Student: How does an antibody grip a surface where greasy side chains lie among charges of both signs? That is the problem posed by this largely helical site on the Toprim domain of Staphylococcus aureus recombination protein RecR.

The target sequence is: SVICVVEDDKDVIAMEKMREYKGLYHVLHGSISPMDGIGPEDINIPSLIERLKNDEVSELILAMNPNLEGESTAMYISRLVKPIGIKVTRLAQGLS

The starting antibody Fv is: VH: QITLKESGPTLVKPTQTLTLTCTVSGFSLTSARVHWIRQPPGKALEWLGVINGDGDQYYNAAFMSRLTITKDNSKNQVVLTMNNMDPVDTATYYCARSPEDELYFDYWGQGTLVTVSS VL: DIQMTQSPSSLSASVGDRVTITCKASQDIVYFLAWYQQKPGKAPKLLIYDASSRYTGVPDRFSGSGYGTDFTFTISSLQPEDIATYFCQQDAFLLITFGQGTKLEIK

Computed backbone of the complex, before any changes:
Amino acid sequence: SVICVVEDDKDVIAMEKMREYKGLYHVLHGSISPMDGIGPEDINIPSLIERLKNDEVSELILAMNPNLEGESTAMYISRLVKPIGIKVTRLAQGLS
Amino acid sequence: QITLKESGPTLVKPTQTLTLTCTVSGFSLTSARVHWIRQPPGKALEWLGVINGDGDQYYNAAFMSRLTITKDNSKNQVVLTMNNMDPVDTATYYCARSPEDELYFDYWGQGTLVTVSS
Amino acid sequence: DIQMTQSPSSLSASVGDRVTITCKASQDIVYFLAWYQQKPGKAPKLLIYDASSRYTGVPDRFSGSGYGTDFTFTISSLQPEDIATYFCQQDAFLLITFGQGTKLEIK
Repeated sequence: SVICVVEDDKDVIAMEKMREYKGLYHVLHGSISPMDGIGPEDINIPSLIERLKNDEVSELILAMNPNLEGESTAMYISRLVKPIGIKVTRLAQGLS
Repeated sequence: QITLKESGPTLVKPTQTLTLTCTVSGFSLTSARVHWIRQPPGKALEWLGVINGDGDQYYNAAFMSRLTITKDNSKNQVVLTMNNMDPVDTATYYCARSPEDELYFDYWGQGTLVTVSS
Repeated sequence: DIQMTQSPSSLSASVGDRVTITCKASQDIVYFLAWYQQKPGKAPKLLIYDASSRYTGVPDRFSGSGYGTDFTFTISSLQPEDIATYFCQQDAFLLITFGQGTKLEIK
């Protein structure tokens, strides 16, 4: 299956309105912000990793906002899941 | 052979704008990230910002209002512009490369000492 | 911001000694940590990335370990040319931060 990772619920709505994506979603409910003291454990990254261990996932689409926090979150996830061998794609113009 | 070299003025006055150029060789600016990092005398390194292969830029919030990083892929140049220099900005300035999917720095320029004084 | 705390700040050791330097992150950075060597007046040189992976051309006497918040850098048999400052860097998150460094001297 394919999972699209988004920062919040409104990003799901934005993706659904485009009618081009038919896969599943994982909502982080935030982004990594060391400045604000928000780490991976404070948002739904651990549950994403657990989901990838338990499910048959072929592709992860990262739809984070194009800012420092979004780039940091996307890079962290991409590098953390790299050993699993799942195809990771960053959404072009990925504003959800 | 991958190289980076910083060039620009070594002395600027307070309030002036610093412009430093990083000239790269041995790799394409479209396939790597170039960062600017400084080291005040006797102090730890401070990360200033990065320009990605696709041209996206990200900055340390502490400097964000004063910094611009740009590049010219065809000239193999990355340019740091830092406004409103202050004596506390005296440091050795480095440009450094990270691989496309990483944030560790595999190649560094030699660094250039920039002194900010009247 | 993720603070990187190194210890000790300086140390003296003899040729052939085993040298250990530690680095502690203020937040979990998994294994996204690098170690650098910086000789006086020179740019840093990458030694270790991903906590334990030795960069190309780096001698076997240099090693790293750790996971989460606590990391260790080791020189198994100190050589005269190893006089330098060593520092860690977290590369888990874009606000890149560095340790203050450990100055290593030969007795």

Tutor: It has to cover the nonpolar atoms while leaving the charges either a partner or access to water. All the structures here are computer models, and the effects on binding are predicted from them, not measured. Numbering is sequential along each chain. Antibody residues carry VH or VL, and the rest belong to the target.

Student: I'm thinking about VH Y58->L. Is it worth it?

Tutor: Probably not; binding is predicted to fall. In CDR-H2, the tyrosine lies against target N67, L68 and E71, whereas leucine reaches only L68. A salt bridge appears between VL D50 and target R79, but apparently does not make up for losing the broad ring.

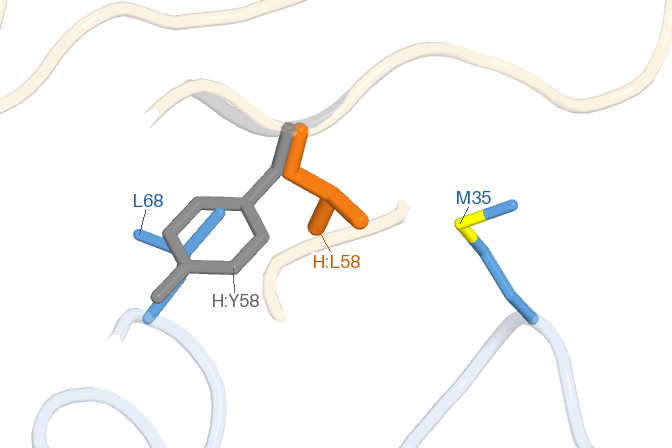
VH Y58->L near target M35 and L68, with the old binder laid onto the new pose, the old side chain gray, the new one orange and target residues blue. Dashes in these pictures mark polar contacts in a single prediction; the text counts only contacts that most of the models share.

Student: Does the candidate with VH Y59->F and VH D101->T show enhanced affinity over the parent sequence?

Tutor: No, predicted affinity is comparable, so neither is kept. VH position 59, in CDR-H2, only grazes target L68, with or without its hydroxyl. In CDR-H3, the aspartate brushes M75 and R79, and threonine brushes those and K82. Neither position seems to have much grip to lose.

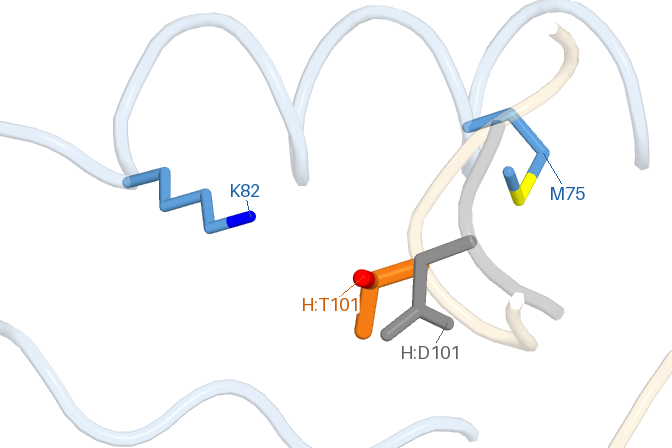
VH D101->T with target M75 and K82.

Student: Would VH D101->Q alone count as an affinity-maturing substitution?

Tutor: No, modelled affinity stays flat. Glutamine adds a faint touch on target S78 to those on M75 and R79. With the threonine result, this suggests that the negative charge is dispensable in this parent sequence.

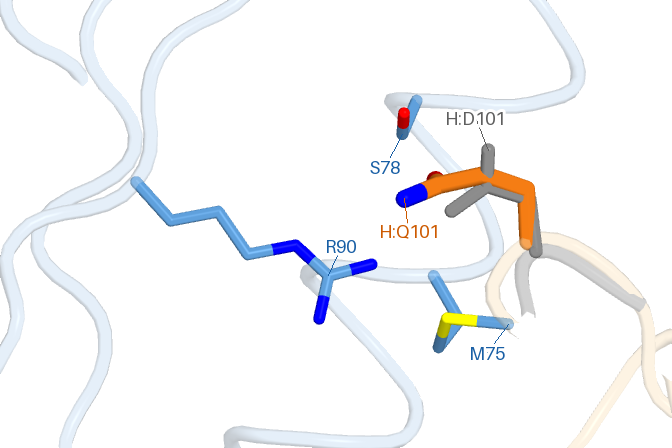
VH D101->Q with target M75, S78 and R90.

Student: Would VL F32->I with VL F93->N be expected to raise or lower binding?

Tutor: Lower it, most likely, and by a lot. VL F32 in CDR-L1 rests on target Y76 and R79, while VL F93 in CDR-L3 fits against target I32, P34, P40 and Y76. The candidate cannot be placed reliably on the target, so its new contacts are unknown. Losing two aromatic rings plausibly removes much nonpolar packing, but their shares cannot be separated.

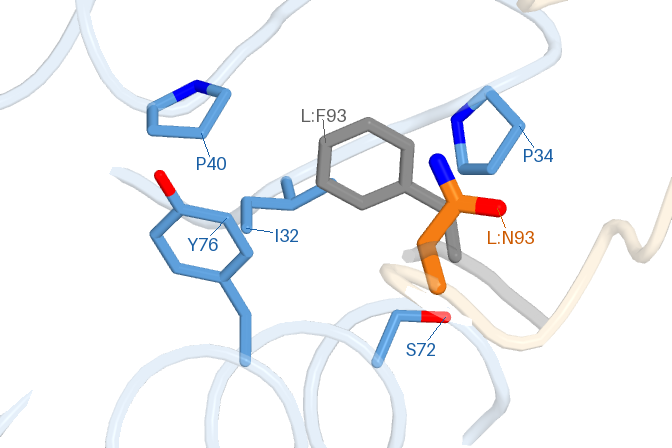
VL F93->N with target I32, P34, P40, S72 and Y76.

Student: Is VH E102->L together with VL D91->E worth making?

Tutor: Not for binding; no change is expected. The CDR-H3 glutamate only skims target M75, R79 and K82, and leucine settles against R79. In CDR-L3, the longer acid keeps both the salt bridge and the backbone hydrogen bond to R79. VL Q27 also gains a hydrogen bond to the P34 backbone, and VL F93 meets S72. The contacts do not explain why these additions bring no benefit.

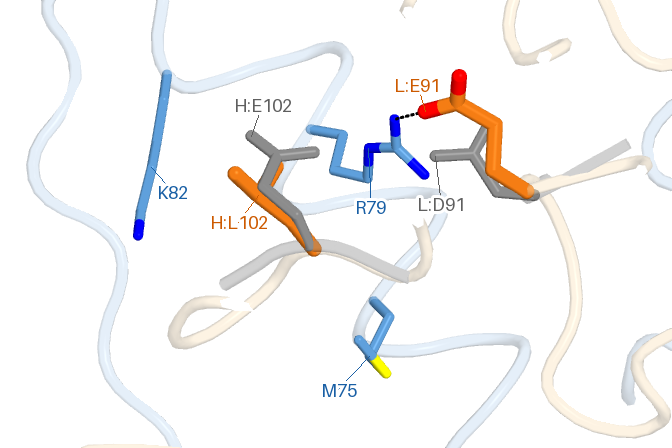
VH E102->L and VL D91->E with target M75, R79 and K82.

Student: Does VH P99->I enhance affinity?

Tutor: Yes, predicted affinity is enhanced, and this becomes the parent sequence. Neither residue at this CDR-H3 position makes lasting contact with the target. Nearby, though, VH D101 now packs against target S78 and hydrogen-bonds to it, while VH R33 comes close to the like charge of R90. Proline restricts the backbone, so replacing it may let the loop sit more favorably.

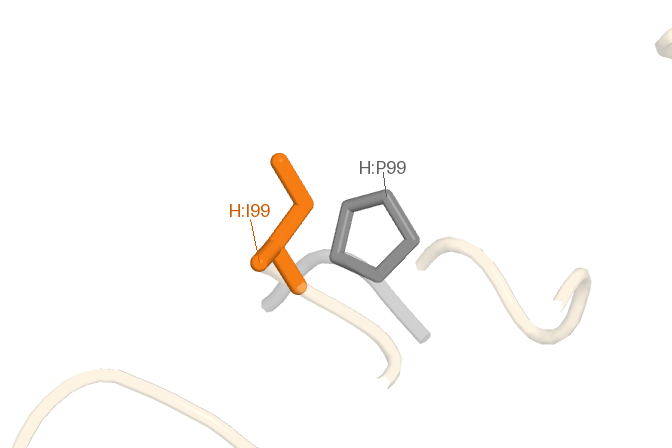
VH P99->I, with no target residue near enough to be drawn.

Student: Would VL D91->S be considered affinity-maturing?

Tutor: Yes, it is predicted to mature affinity, and it is carried forward. Serine keeps the backbone hydrogen bond to target R79 but gives up the salt bridge, and VL L94 loses its packing against S72. Those losses do not explain a gain. One possibility is that stripping water from the aspartate costs more than its ion pair repays.

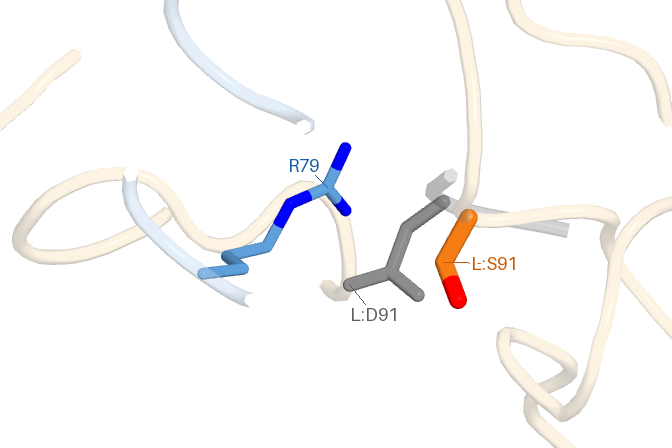
VL D91->S with target R79.

Student: Relative to that parent sequence, would VH S98->T with VL V30->N raise or lower binding?

Tutor: Raise it, according to the prediction, so both join the parent sequence. In CDR-L1, valine's nonpolar contact with target Y76 gives way to a hydrogen bond from asparagine, a reasonable match for a ring bearing a hydroxyl. VH position 98, in CDR-H3, has no persistent contact before or after. The hydrogen bond is the visible change, but threonine could act through loop shape, so the credit belongs to the pair.

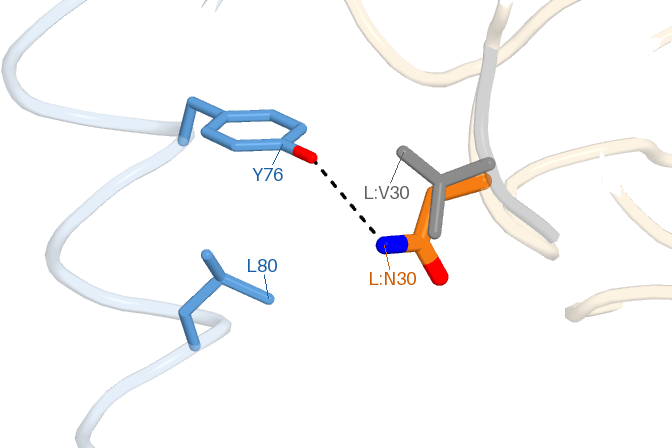
VL V30->N with target Y76 and L80.

Student: What about VL Q27->S? Is it worth it?

Tutor: Not for binding, which is expected to stay about the same. The CDR-L1 glutamine hydrogen-bonds to the backbone of target P34, and the shorter serine loses touch. Water may replace that bond at little cost. The glutamine stays.

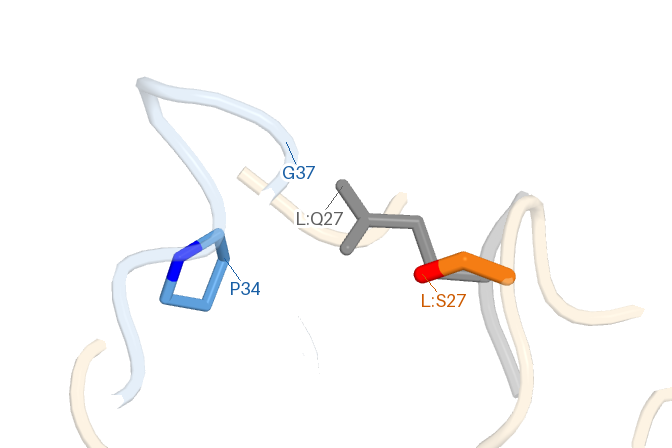
VL Q27->S with target P34 and G37.

Student: Does the VH L103->Y candidate show enhanced affinity?

Tutor: No, computed affinity is diminished. Both side chains lie against target M75 from CDR-H3, but the surroundings shift. VH D101 and VH E102 gain salt bridges to K82, and VH D101 leans on R79 while losing its bridge to R90. VH W47 comes off L68, and VL D1 loses its backbone hydrogen bond with P34. The bulkier ring may be unsettling the wider fit.

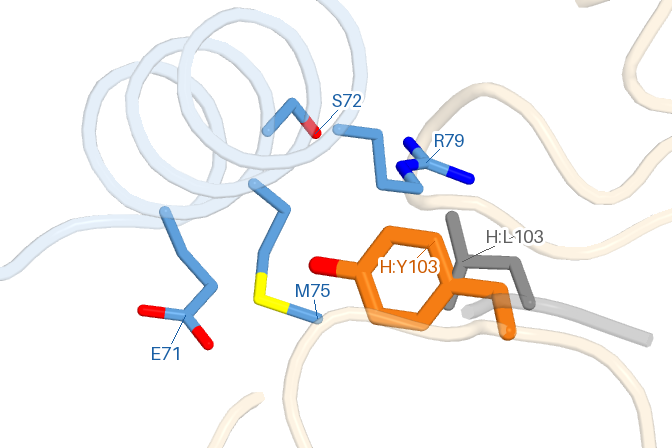
VH L103->Y with target E71, S72, M75 and R79.

Student: Would restoring the aspartate with VL S91->D mature affinity?

Tutor: No, it is predicted to erode affinity, so serine stays. The backbone hydrogen bond to target R79 persists, but this time the aspartate forms no salt bridge. VL Q27 gains packing against P34, while VL D1 loses its bond there. This again suggests that an acid here does not repay the cost of leaving water.

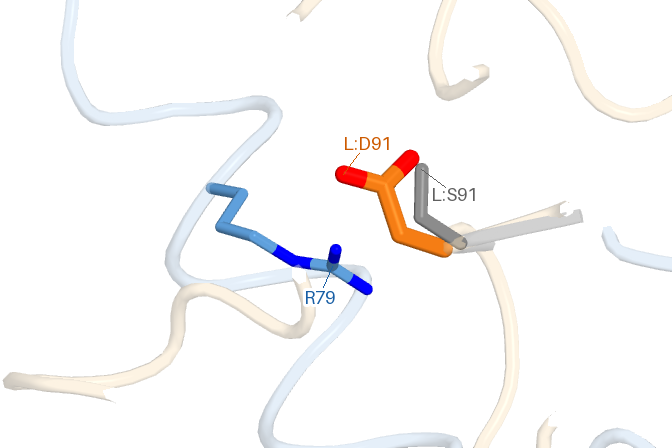
VL S91->D with target R79.

Student: Should I expect VL L94->K with VL L95->E to raise or lower binding?

Tutor: Lower it sharply, the prediction says. In CDR-L3, VL L94 nestles against target L68 and E71 and makes a backbone hydrogen bond to S72, while VL L95 just brushes L68. No dependable arrangement emerges for the candidate. Lysine might look like a partner for E71, but two charges beside L68 probably spoil a nonpolar contact. Neither substitution can be blamed alone.

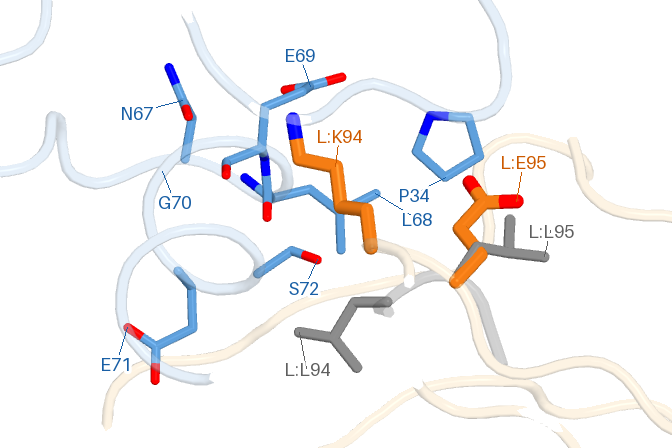
VL L94->K and VL L95->E laid onto the earlier design's pose, near target residues including L68, E71 and S72.

Student: I'm considering VH L103->F with VL F93->M. Is that worthwhile?

Tutor: Probably not; weaker binding is predicted. Phenylalanine in VH keeps leucine's contact with target M75. Methionine in VL still reaches target I32 and P34, but loses P40 and Y76. Hydrophobic character may not be enough without the ring's shape, though the added bulk in VH could also contribute.

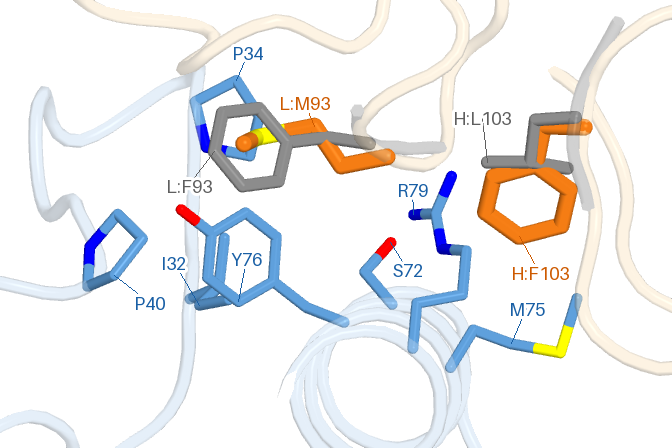
VL F93->M and VH L103->F with target residues including I32, P34, P40, M75 and Y76.

Student: Does VL A92->D with VL F93->Q enhance affinity over the parent sequence?

Tutor: No, modelled affinity is greatly diminished. Aspartate keeps alanine's backbone hydrogen bond to target R79 and adds contact with Y76, but glutamine holds only P34 of the patch that phenylalanine covers. VL I2 and VL Q27 lose their contacts with P34. VH D101 approaches the like charge of E71, although VH E102 gains a salt bridge to K82. Uncovering the nonpolar patch is a plausible cause, and the new acid may add its own cost.

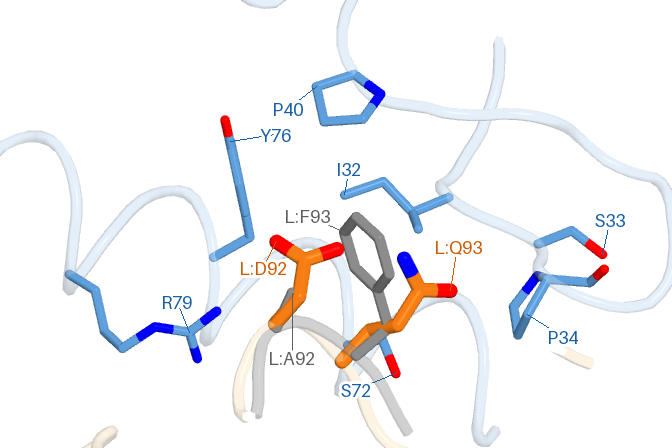
VL F93->Q and VL A92->D with target residues including I32, P34, P40, Y76 and R79.

Student: Would VH R33->I with VH E100->Y be affinity-maturing?

Tutor: No, the pair erodes predicted affinity. The CDR-H1 arginine forms a salt bridge with target E71 and lies along M75. Isoleucine does neither, though it avoids the like charge of R90. In CDR-H3, glutamate's salt bridge to K82 becomes a glancing touch from tyrosine. Elsewhere, VH Y58 gains a hydrogen bond to E71 and VL Q27 packs against P34, while VL D1 loses its bond to P34 and VL F32 leaves L80. The lost ion pairs may explain the decline, but neither is tested alone.

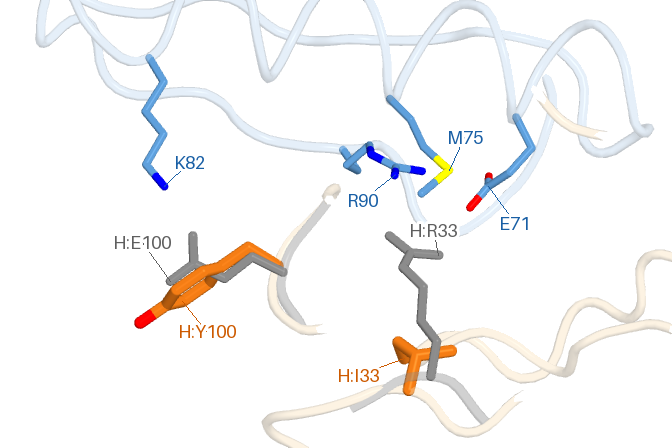
VH R33->I and VH E100->Y with target E71, M75, K82 and R90.

Student: Would VL D28->E be expected to raise or lower binding?

Tutor: Neither; it is predicted to leave binding unchanged, and it is not kept. The CDR-L1 aspartate sits near target E41, another acid, while glutamate makes no settled contact. Any repulsion there is probably weak or screened by water.

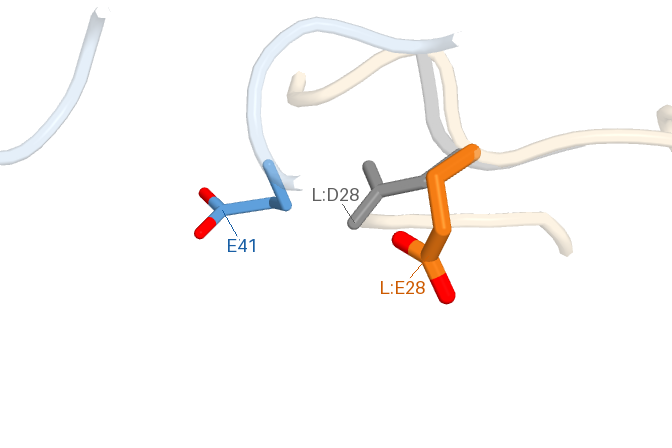
VL D28->E with target E41.

Student: Which design comes out best overall?

Tutor: The one carrying VH S98->T, VH P99->I, VL V30->N and VL D91->S. It is predicted to bind far better than the start, and its interface is modelled with confidence.

Its sequence is: VH: QITLKESGPTLVKPTQTLTLTCTVSGFSLTSARVHWIRQPPGKALEWLGVINGDGDQYYNAAFMSRLTITKDNSKNQVVLTMNNMDPVDTATYYCARTIEDELYFDYWGQGTLVTVSS VL: DIQMTQSPSSLSASVGDRVTITCKASQDINYFLAWYQQKPGKAPKLLIYDASSRYTGVPDRFSGSGYGTDFTFTISSLQPEDIATYFCQQSAFLLITFGQGTKLEIK

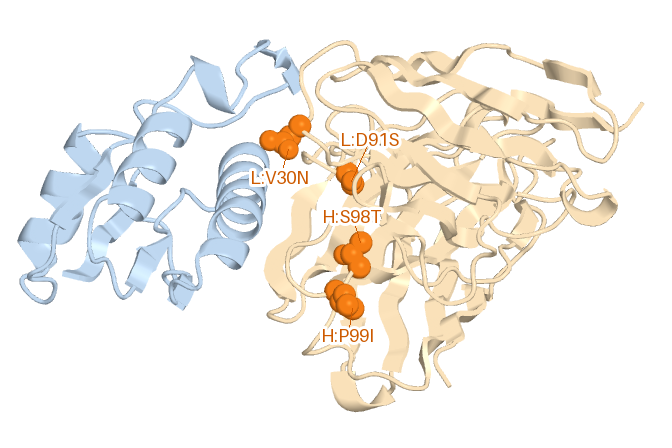
The whole final complex, with the target pale blue, the binder pale orange and side chains that differ from the start as orange spheres.

Student: So what does this target want from a binder?

Tutor: The predictions favor well-fitted nonpolar contacts. That means aromatic rings at VL 93 over target I32, P34, P40 and Y76, at VL 32 against Y76, R79 and L80, and at VH 58 across N67, L68 and E71. Leucine suits VL 94 beside L68 and VH 103 on M75. For those VL positions, the evidence comes from paired substitutions.

Around that core, they favor keeping VH R33 opposite E71 and VH E100 opposite K82, with a small neutral serine at VL 91 beside R79. They also prefer isoleucine to proline at VH 99, and the combination of VH T98 with a hydrogen-bonding VL N30. VL positions 27 and 28 tolerate the substitutions tried.

They argue against stripping the aromatic rings, enlarging VH 103 to a ring, charging VL 94 and 95 together, or putting aspartate at VL 91 simply because an arginine is near.